A nanobody against a bacterial Rieske domain

Our target is a bacterial protein containing a Rieske domain, a fold known for carrying an iron-sulfur cluster.

Target sequence: MGSYVKVGSEGDVALGTVKCVRTGDRRIALFNERGTLVAYDDACTHVGGPLSEGLCEDGTITCLWHGAKFRIADGEPLTPPAGGKLRGYPVRVHAGVIEIEIDP

We start from this nanobody: QVQLVESGGGLVQAGASLRLSCAASGSISDSDIKLMGWYRQAPGKQRELVAAIITPGDSINYADSVKGRFTISRDRAKNMVYLQMNSLKPEDTAVYYCNFKIYVGGSFHNSWGQGTQVTVSS

Here is the predicted structure of the unmutated complex.
Amino acid sequence: MGSYVKVGSEGDVALGTVKCVRTGDRRIALFNERGTLVAYDDACTHVGGPLSEGLCEDGTITCLWHGAKFRIADGEPLTPPAGGKLRGYPVRVHAGVIEIEIDP
Amino acid sequence: QVQLVESGGGLVQAGASLRLSCAASGSISDSDIKLMGWYRQAPGKQRELVAAIITPGDSINYADSVKGRFTISRDRAKNMVYLQMNSLKPEDTAVYYCNFKIYVGGSFHNSWGQGTQVTVSS
């Protein structure tokens, strides 16, 4: 059973952008996709490049280490060398605070 | 550490062409550059991607609004990036910014130019 943890404040992530947020030792890529917050591990499924430093455009995120591309809405890999679907986290905004659900 | 200077902007009529250039100066290795791109910002709007080269594999990304009209290219030897803008529309009016994203020393660094104005009249 997971619990929600604070990772930021409402408004921290501009439309169509991505921000790296942290909880403990985890790095999370937090996207604002058309007004909906979506969270994944920051590590690209190829070899761990930081997605939050990538190119965020037209609902996709491209890791700049080797060009792996993913759809932001559901984390599906779109191009090689993506290793698989991004691991996602439920996101909510509660009382102006952005929280994500982390499994123990 | 890296300075970027845009040139080639101006006032043109709808349907015209312009070519923007971006010159990088400073000490930089081609292998450290991960992205070279053009962004634009119109008054009252958020800065938006126009075109980018992701240097591993030289893959190219265009905003939907410019596909088929704009072409991004680069000169590796000179660390130059260009934006050929054809069939310009009044909606293309914006300040255009060059951006290099560099991975060195285990970190990404962004460099931005000061921008060049493009104005397209009907």

The site is largely loops, bearing the target's L15, P50, D58, L64, W65 and H66, together with E53 on a helix and L55, E57 and T62 on strands. Numbering is sequential along each chain, with no antibody scheme. Every structure and binding change here is a computer prediction, not an observation. Each round mutates the nanobody and is compared with the best version so far, the working design.

Round 1. We change P to G at position 56, in CDR2, and F to Y at position 108, in CDR3. The proline rests against target H66, the phenylalanine against P50, E53, L64 and W65. Predicted binding is stronger, and this becomes the working design. G56 only grazes target residues 64 to 67, while Y108 keeps P50, E53 and L64. Contacts are mostly lost, including nanobody Q46's hydrogen bond, so they don't explain the gain.

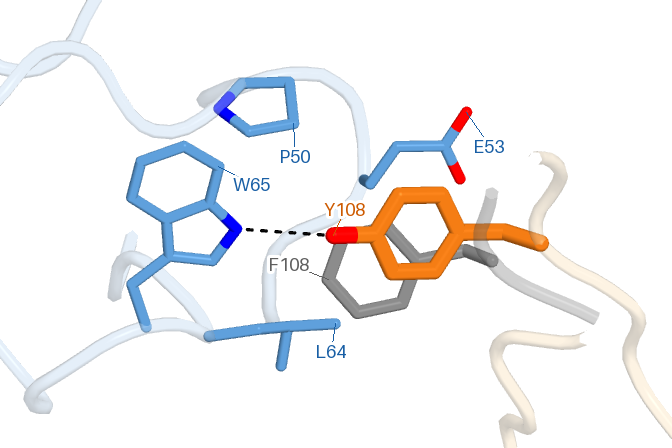
F to Y at position 108 near target P50, E53, L64 and W65, with the old side chain gray, the new orange and target residues blue. These views use one predicted model apiece and draw its polar contacts as dashes; the text goes by what most predictions agree on, which may be fewer bonds.

Round 2. Next come I to T at position 54, in CDR2, and Y to F at position 108. The isoleucine lies against target T62 and L64, the tyrosine against P50, E53 and L64. Predicted affinity falls sharply, and no reliable complex emerges. Since F108 served in the starting design, suspicion falls on the smaller, polar threonine.

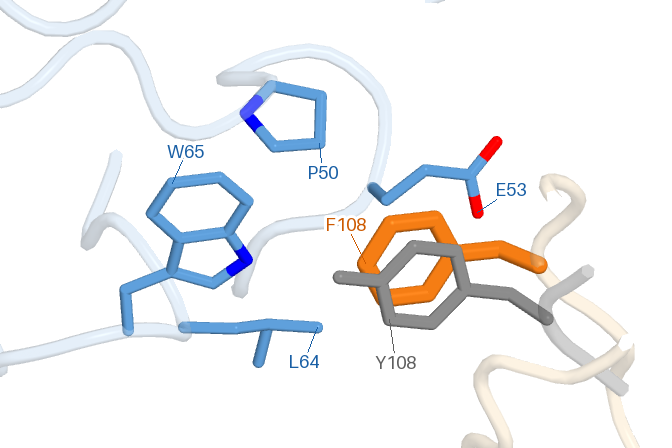
Y to F at position 108, with target P50, E53, L64 and W65.

Round 3. Now we try I to Y at position 54, which touches target T62 and L64, and G to F at position 56, which skims residues 64 to 67. The pair is predicted to impair binding severely. The model cannot place the nanobody with confidence; one or both rings may crowd the interface.

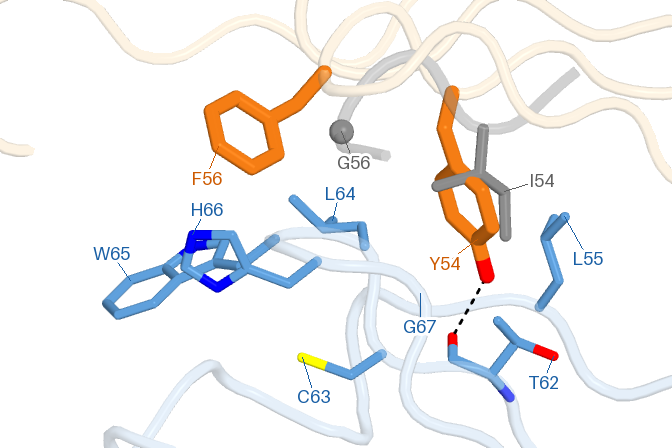
I to Y at position 54 and G to F at position 56, with target L55 and residues 62 to 67.

Round 4. Take G to V at position 56, lightly touching target residues 64 to 67, with Y to L at position 108, against P50, E53 and L64. This variant is far inferior by the score. V56 reaches H66, but L108 retains only E53, and nanobody K101 loses its hydrogen bond and salt bridge to E53. Leucine probably covers this patch less well than a ring.

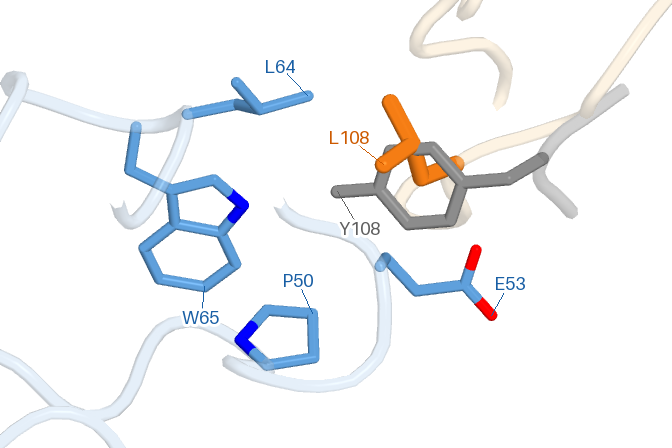
Y to L at position 108, with target P50, E53, L64 and W65.

Round 5. In CDR1 we change K to I at position 34 and L to F at position 35, adding I to E at position 54. All three originals meet target L64, the lysine only faintly; L35 also touches L55, and I54 touches T62. Predicted binding is much weaker, with no dependable pose. A charge against greasy L64 is one plausible cost.

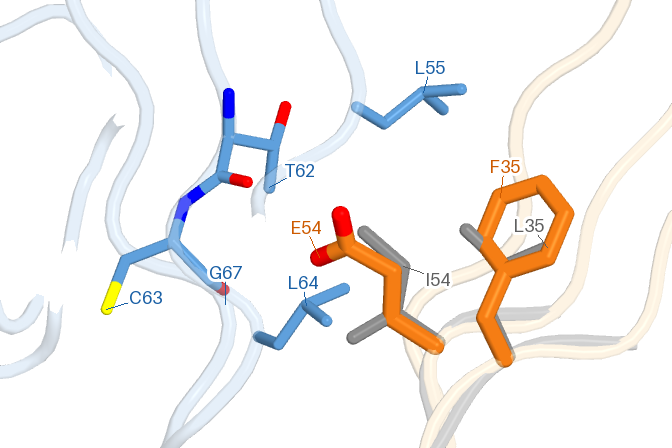
I to E at position 54 and L to F at position 35, overlaid on the earlier pose, near target L55, T62 and L64.

Round 6. Here we have I to F at position 54, G to Q at position 56 and Y to K at position 108. The old residues all touch target L64, the glycine barely, with I54 also on T62 and Y108 on P50 and E53. Predicted affinity falls steeply. Without a trustworthy structure, we can only suspect disrupted packing around L64.

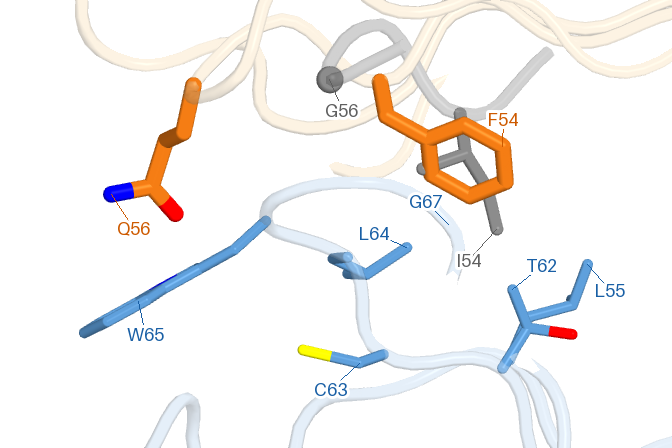
I to F at position 54 and G to Q at position 56, near target L55, T62, L64 and W65.

Round 7. We make K to R at position 34, which brushes target L64, and Y to E at position 103, a CDR3 residue currently without a steady partner. Together they are predicted to improve binding, and both enter the working design. R34 settles against L64 and W65, while E103 just reaches W65. Arginine's broad, flat end may suit that surface, though the credit cannot be divided.

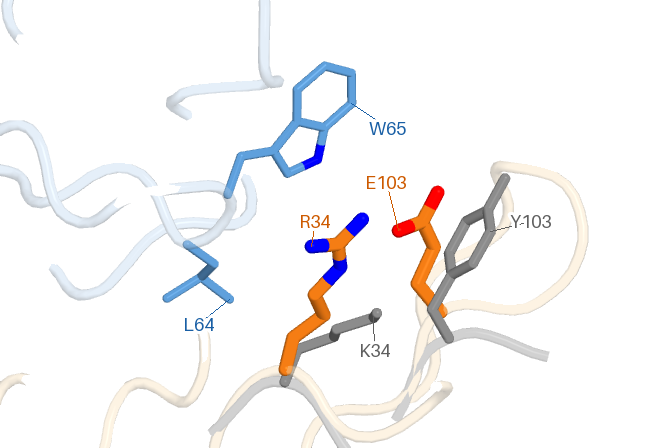
K to R at position 34 and Y to E at position 103, with target L64 and W65.

Round 8. The mutations are G to L at position 56, G to S at position 57 and Y to F at position 108. Both glycines graze the target loop around H66; the tyrosine touches P50 and E53 and now hydrogen-bonds to W65. Predicted binding is weaker. L56 meets W65 and S57 meets H66, but nanobody R34 loses W65 and I54 loses L55. Those losses, and the missing tyrosine hydroxyl, may outweigh a new hydrogen bond from E103 to W65.

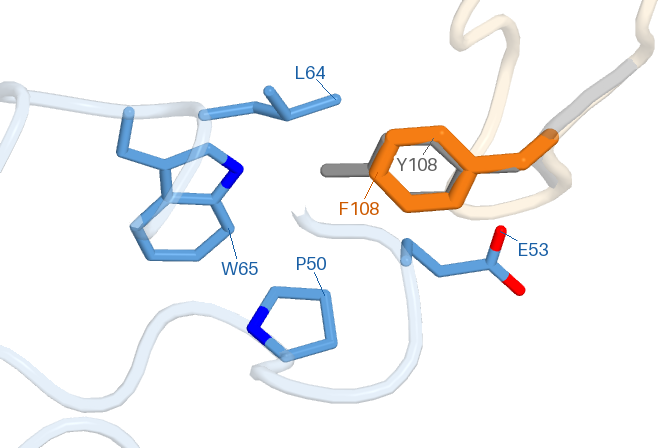
Y to F at position 108, with target P50, E53, L64 and W65.

Round 9. We combine R to K at position 34, G to I at position 56 and Y to V at position 108. The arginine contacts target L64 and W65, the glycine skims them, and the tyrosine meets P50, E53 and W65. The result is far inferior by the score, and its placement is uncertain. Valine may be too short to replace the ring.

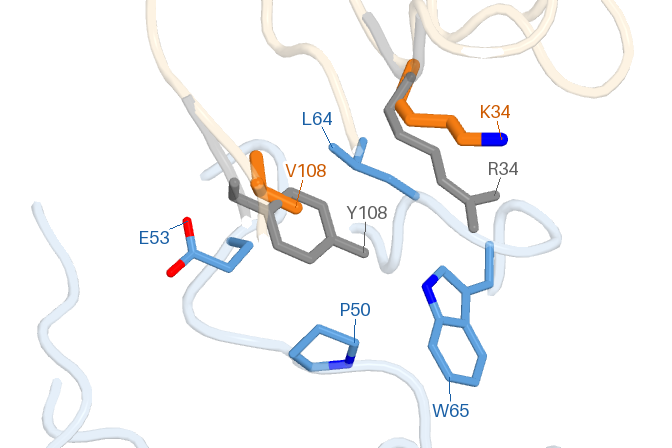
Y to V at position 108 and R to K at position 34, with target P50, E53, L64 and W65.

Round 10. Consider G to I at position 56 with E to F at position 103, two residues that lightly touch target W65. Predicted affinity falls a long way. I56 merely brushes L64 and W65, F103 finds no lasting partner, and nanobody R34 comes off W65. The added hydrophobic bulk apparently buys little packing.

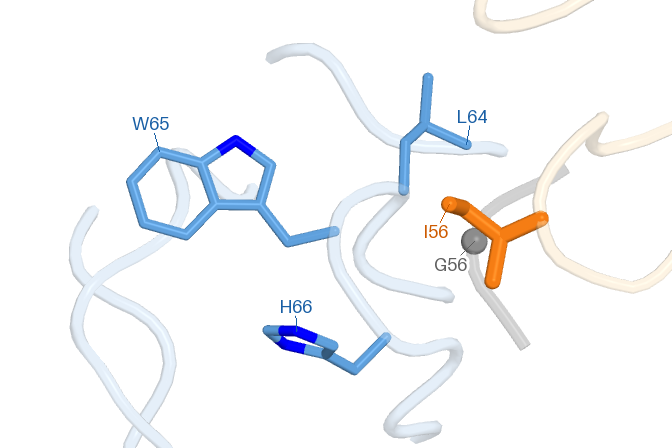
G to I at position 56, with target L64, W65 and H66.

Round 11. We turn to L to Y at position 35 and I to V at position 54. Both originals sit on target L55 and L64, and I54 also on T62. These mutations are predicted to impair binding greatly. Y35 keeps both leucines, but V54 holds only L64, suggesting that isoleucine's extra carbon helps span the patch.

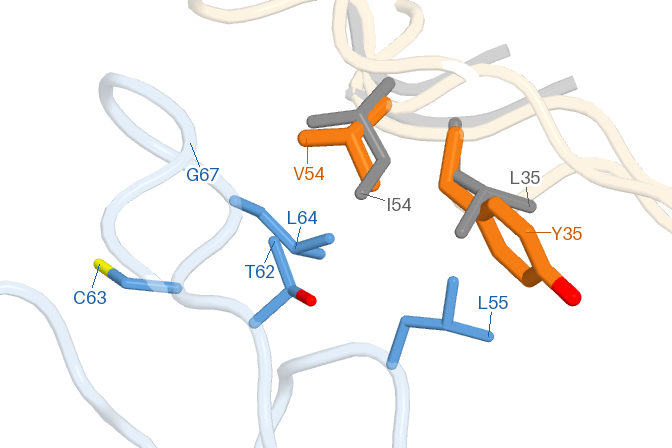
I to V at position 54 and L to Y at position 35, near target L55, T62 and L64.

Round 12. This time it is L to S at position 35 and I to F at position 54, both on target L55 and L64, plus Y to F at position 108, by P50, E53 and W65. Predicted binding is far weaker, and no convincing arrangement appears. Serine likely leaves the target's leucines poorly covered, and F54 may fit badly.

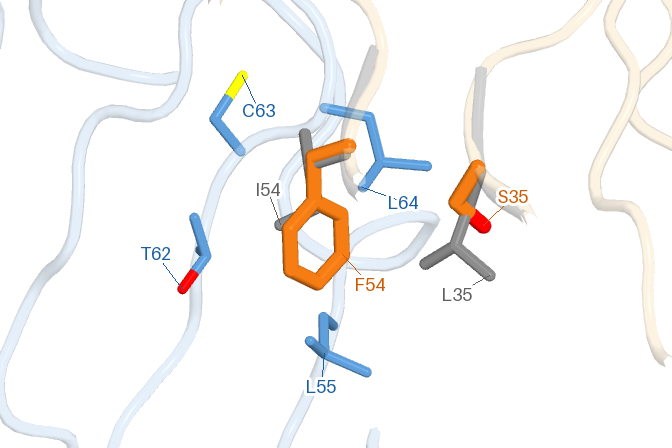
I to F at position 54 and L to S at position 35, overlaid on the earlier pose, near target L55, T62 and L64.

Round 13. We try R to T at position 34, I to V at position 54 and G to M at position 57. The arginine touches target L64 and W65, the isoleucine L55, T62 and L64, and the glycine faintly H66. By the score, this is greatly inferior. M57 rests on H66, but T34 and V54 each keep only L64. Shorter side chains again seem to sacrifice coverage.

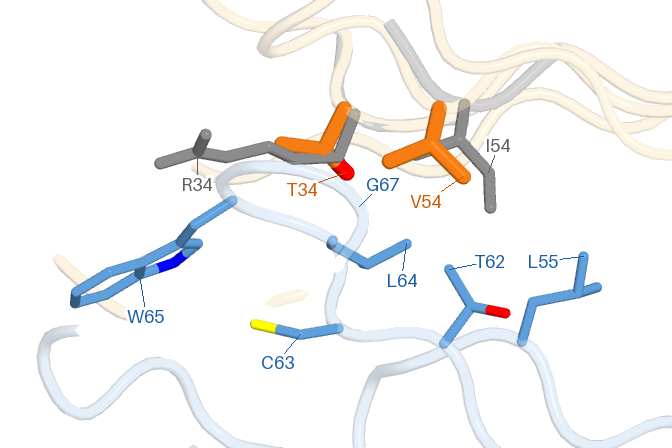
I to V at position 54 and R to T at position 34, near target L55, T62, L64 and W65.

Round 14. Now come G to F at position 56, N to S at position 61 and Y to W at position 108. The glycine skims target residues 64 to 67, CDR2's asparagine touches L55 and hydrogen-bonds to K69, and the tyrosine meets P50, E53 and W65. Predicted affinity rises, and we carry all three forward. F56 lies against W65 and H66, S61 hydrogen-bonds to E57, and W108 spans P50, E53, L64 and W65. Nanobody E103 gains a hydrogen bond to W65, and K101 one to G54's backbone, while losing its E53 salt bridge. Broader aromatic packing plausibly helps, and round 3's trouble now points toward Y54.

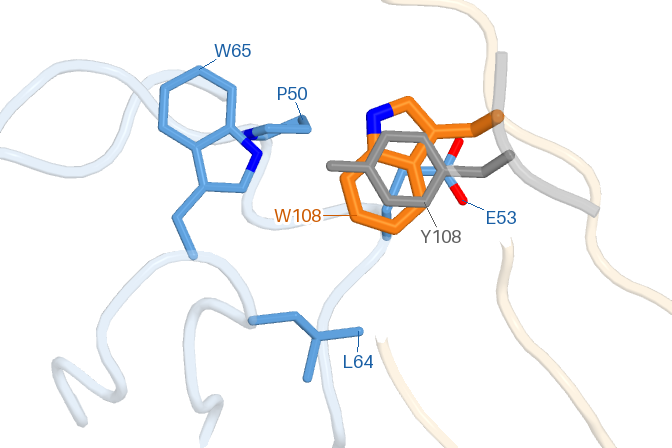
Y to W at position 108, with target P50, E53, L64 and W65.

Round 15. We make S to N at position 61, E to L at position 103 and W to F at position 108. The serine hydrogen-bonds to target E57, the glutamate to W65, and the tryptophan covers P50, E53, L64 and W65. Predicted binding is much weaker. N61 touches L55, L103 touches W65 and F108 keeps the tryptophan's partners. However, both hydrogen bonds vanish, as do nanobody K101's bonds to the target backbone, which probably explains the drop.

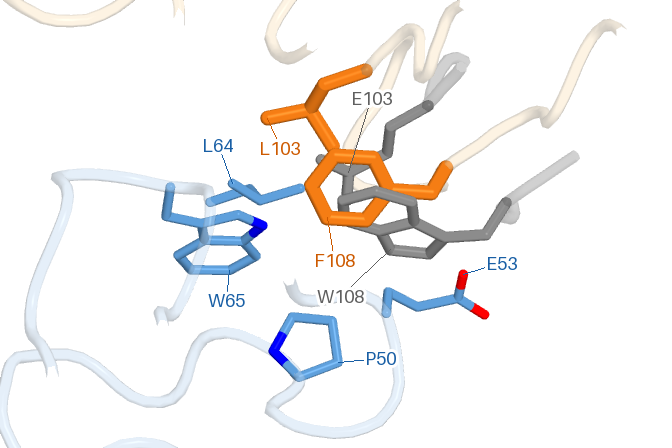
W to F at position 108 and E to L at position 103, with target P50, E53, L64 and W65.

Round 16. Next are R to I at position 34, resting on target L64, and E to W at position 103, hydrogen-bonded to W65. Predicted affinity falls heavily, leaving no credible pose. Tryptophan cannot replace glutamate as a hydrogen-bond acceptor, which may contribute.

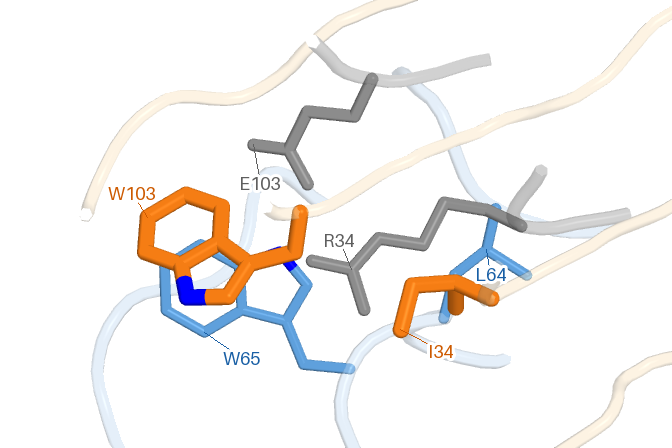
R to I at position 34 and E to W at position 103, with target L64 and W65.

Round 17. We pair A to L at position 52, a CDR2 residue against target L55, with E to R at position 103, bonded to W65. They are predicted to impair binding drastically, and the binding geometry is unresolved. Leucine may overfill alanine's space, while arginine reverses the charge and removes the acceptor.

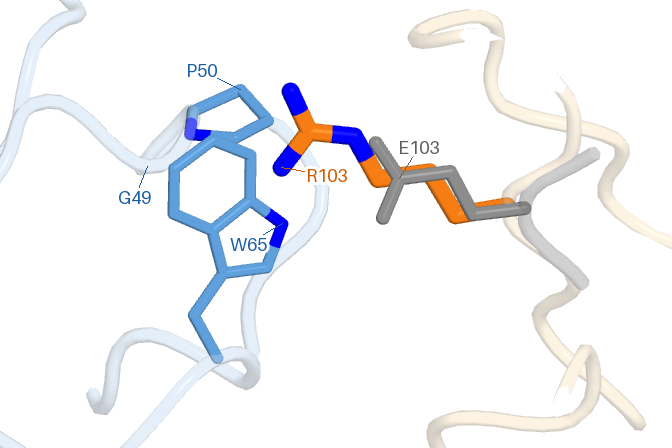
E to R at position 103, overlaid on the earlier pose, with target G49, P50 and W65.

The best design is that of round 14, with a confidently modelled interface and far stronger predicted binding than the start. It carries R34, F56, S61, E103 and W108.

Final sequence: QVQLVESGGGLVQAGASLRLSCAASGSISDSDIRLMGWYRQAPGKQRELVAAIITFGDSISYADSVKGRFTISRDRAKNMVYLQMNSLKPEDTAVYYCNFKIEVGGSWHNSWGQGTQVTVSS

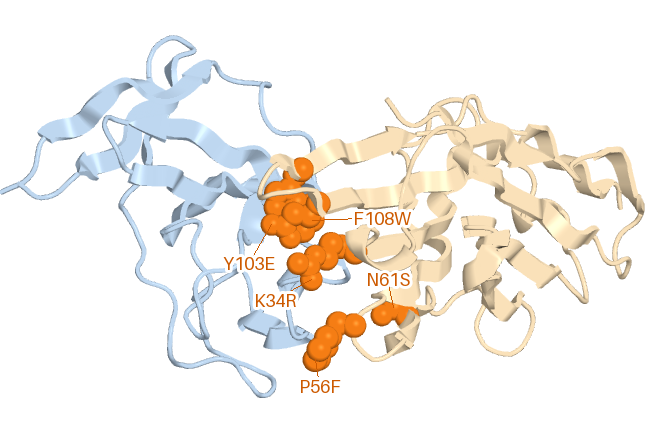
The final complex, with the target pale blue, the nanobody pale orange and side chains differing from the start as orange spheres.

So what does this target want? The predictions favor aliphatic side chains over its L55 and L64: the nanobody's L35 and I54, flanked by L49 and a small A52. Around the target's P50, W65 and H66 they favor aromatic rings, W108 and F56, with R34 alongside on L64. They also favor hydrogen bonds from nanobody K101 to the backbone of E53 and G54, from E103 to W65, and from S61 to E57.

The predictions argue against replacing the nanobody's L35 or I54, losing the ring at 108, shortening the side chain at 34, or swapping E103 for something hydrophobic or positive. Because the mutations always came in groups, each of these preferences remains an inference.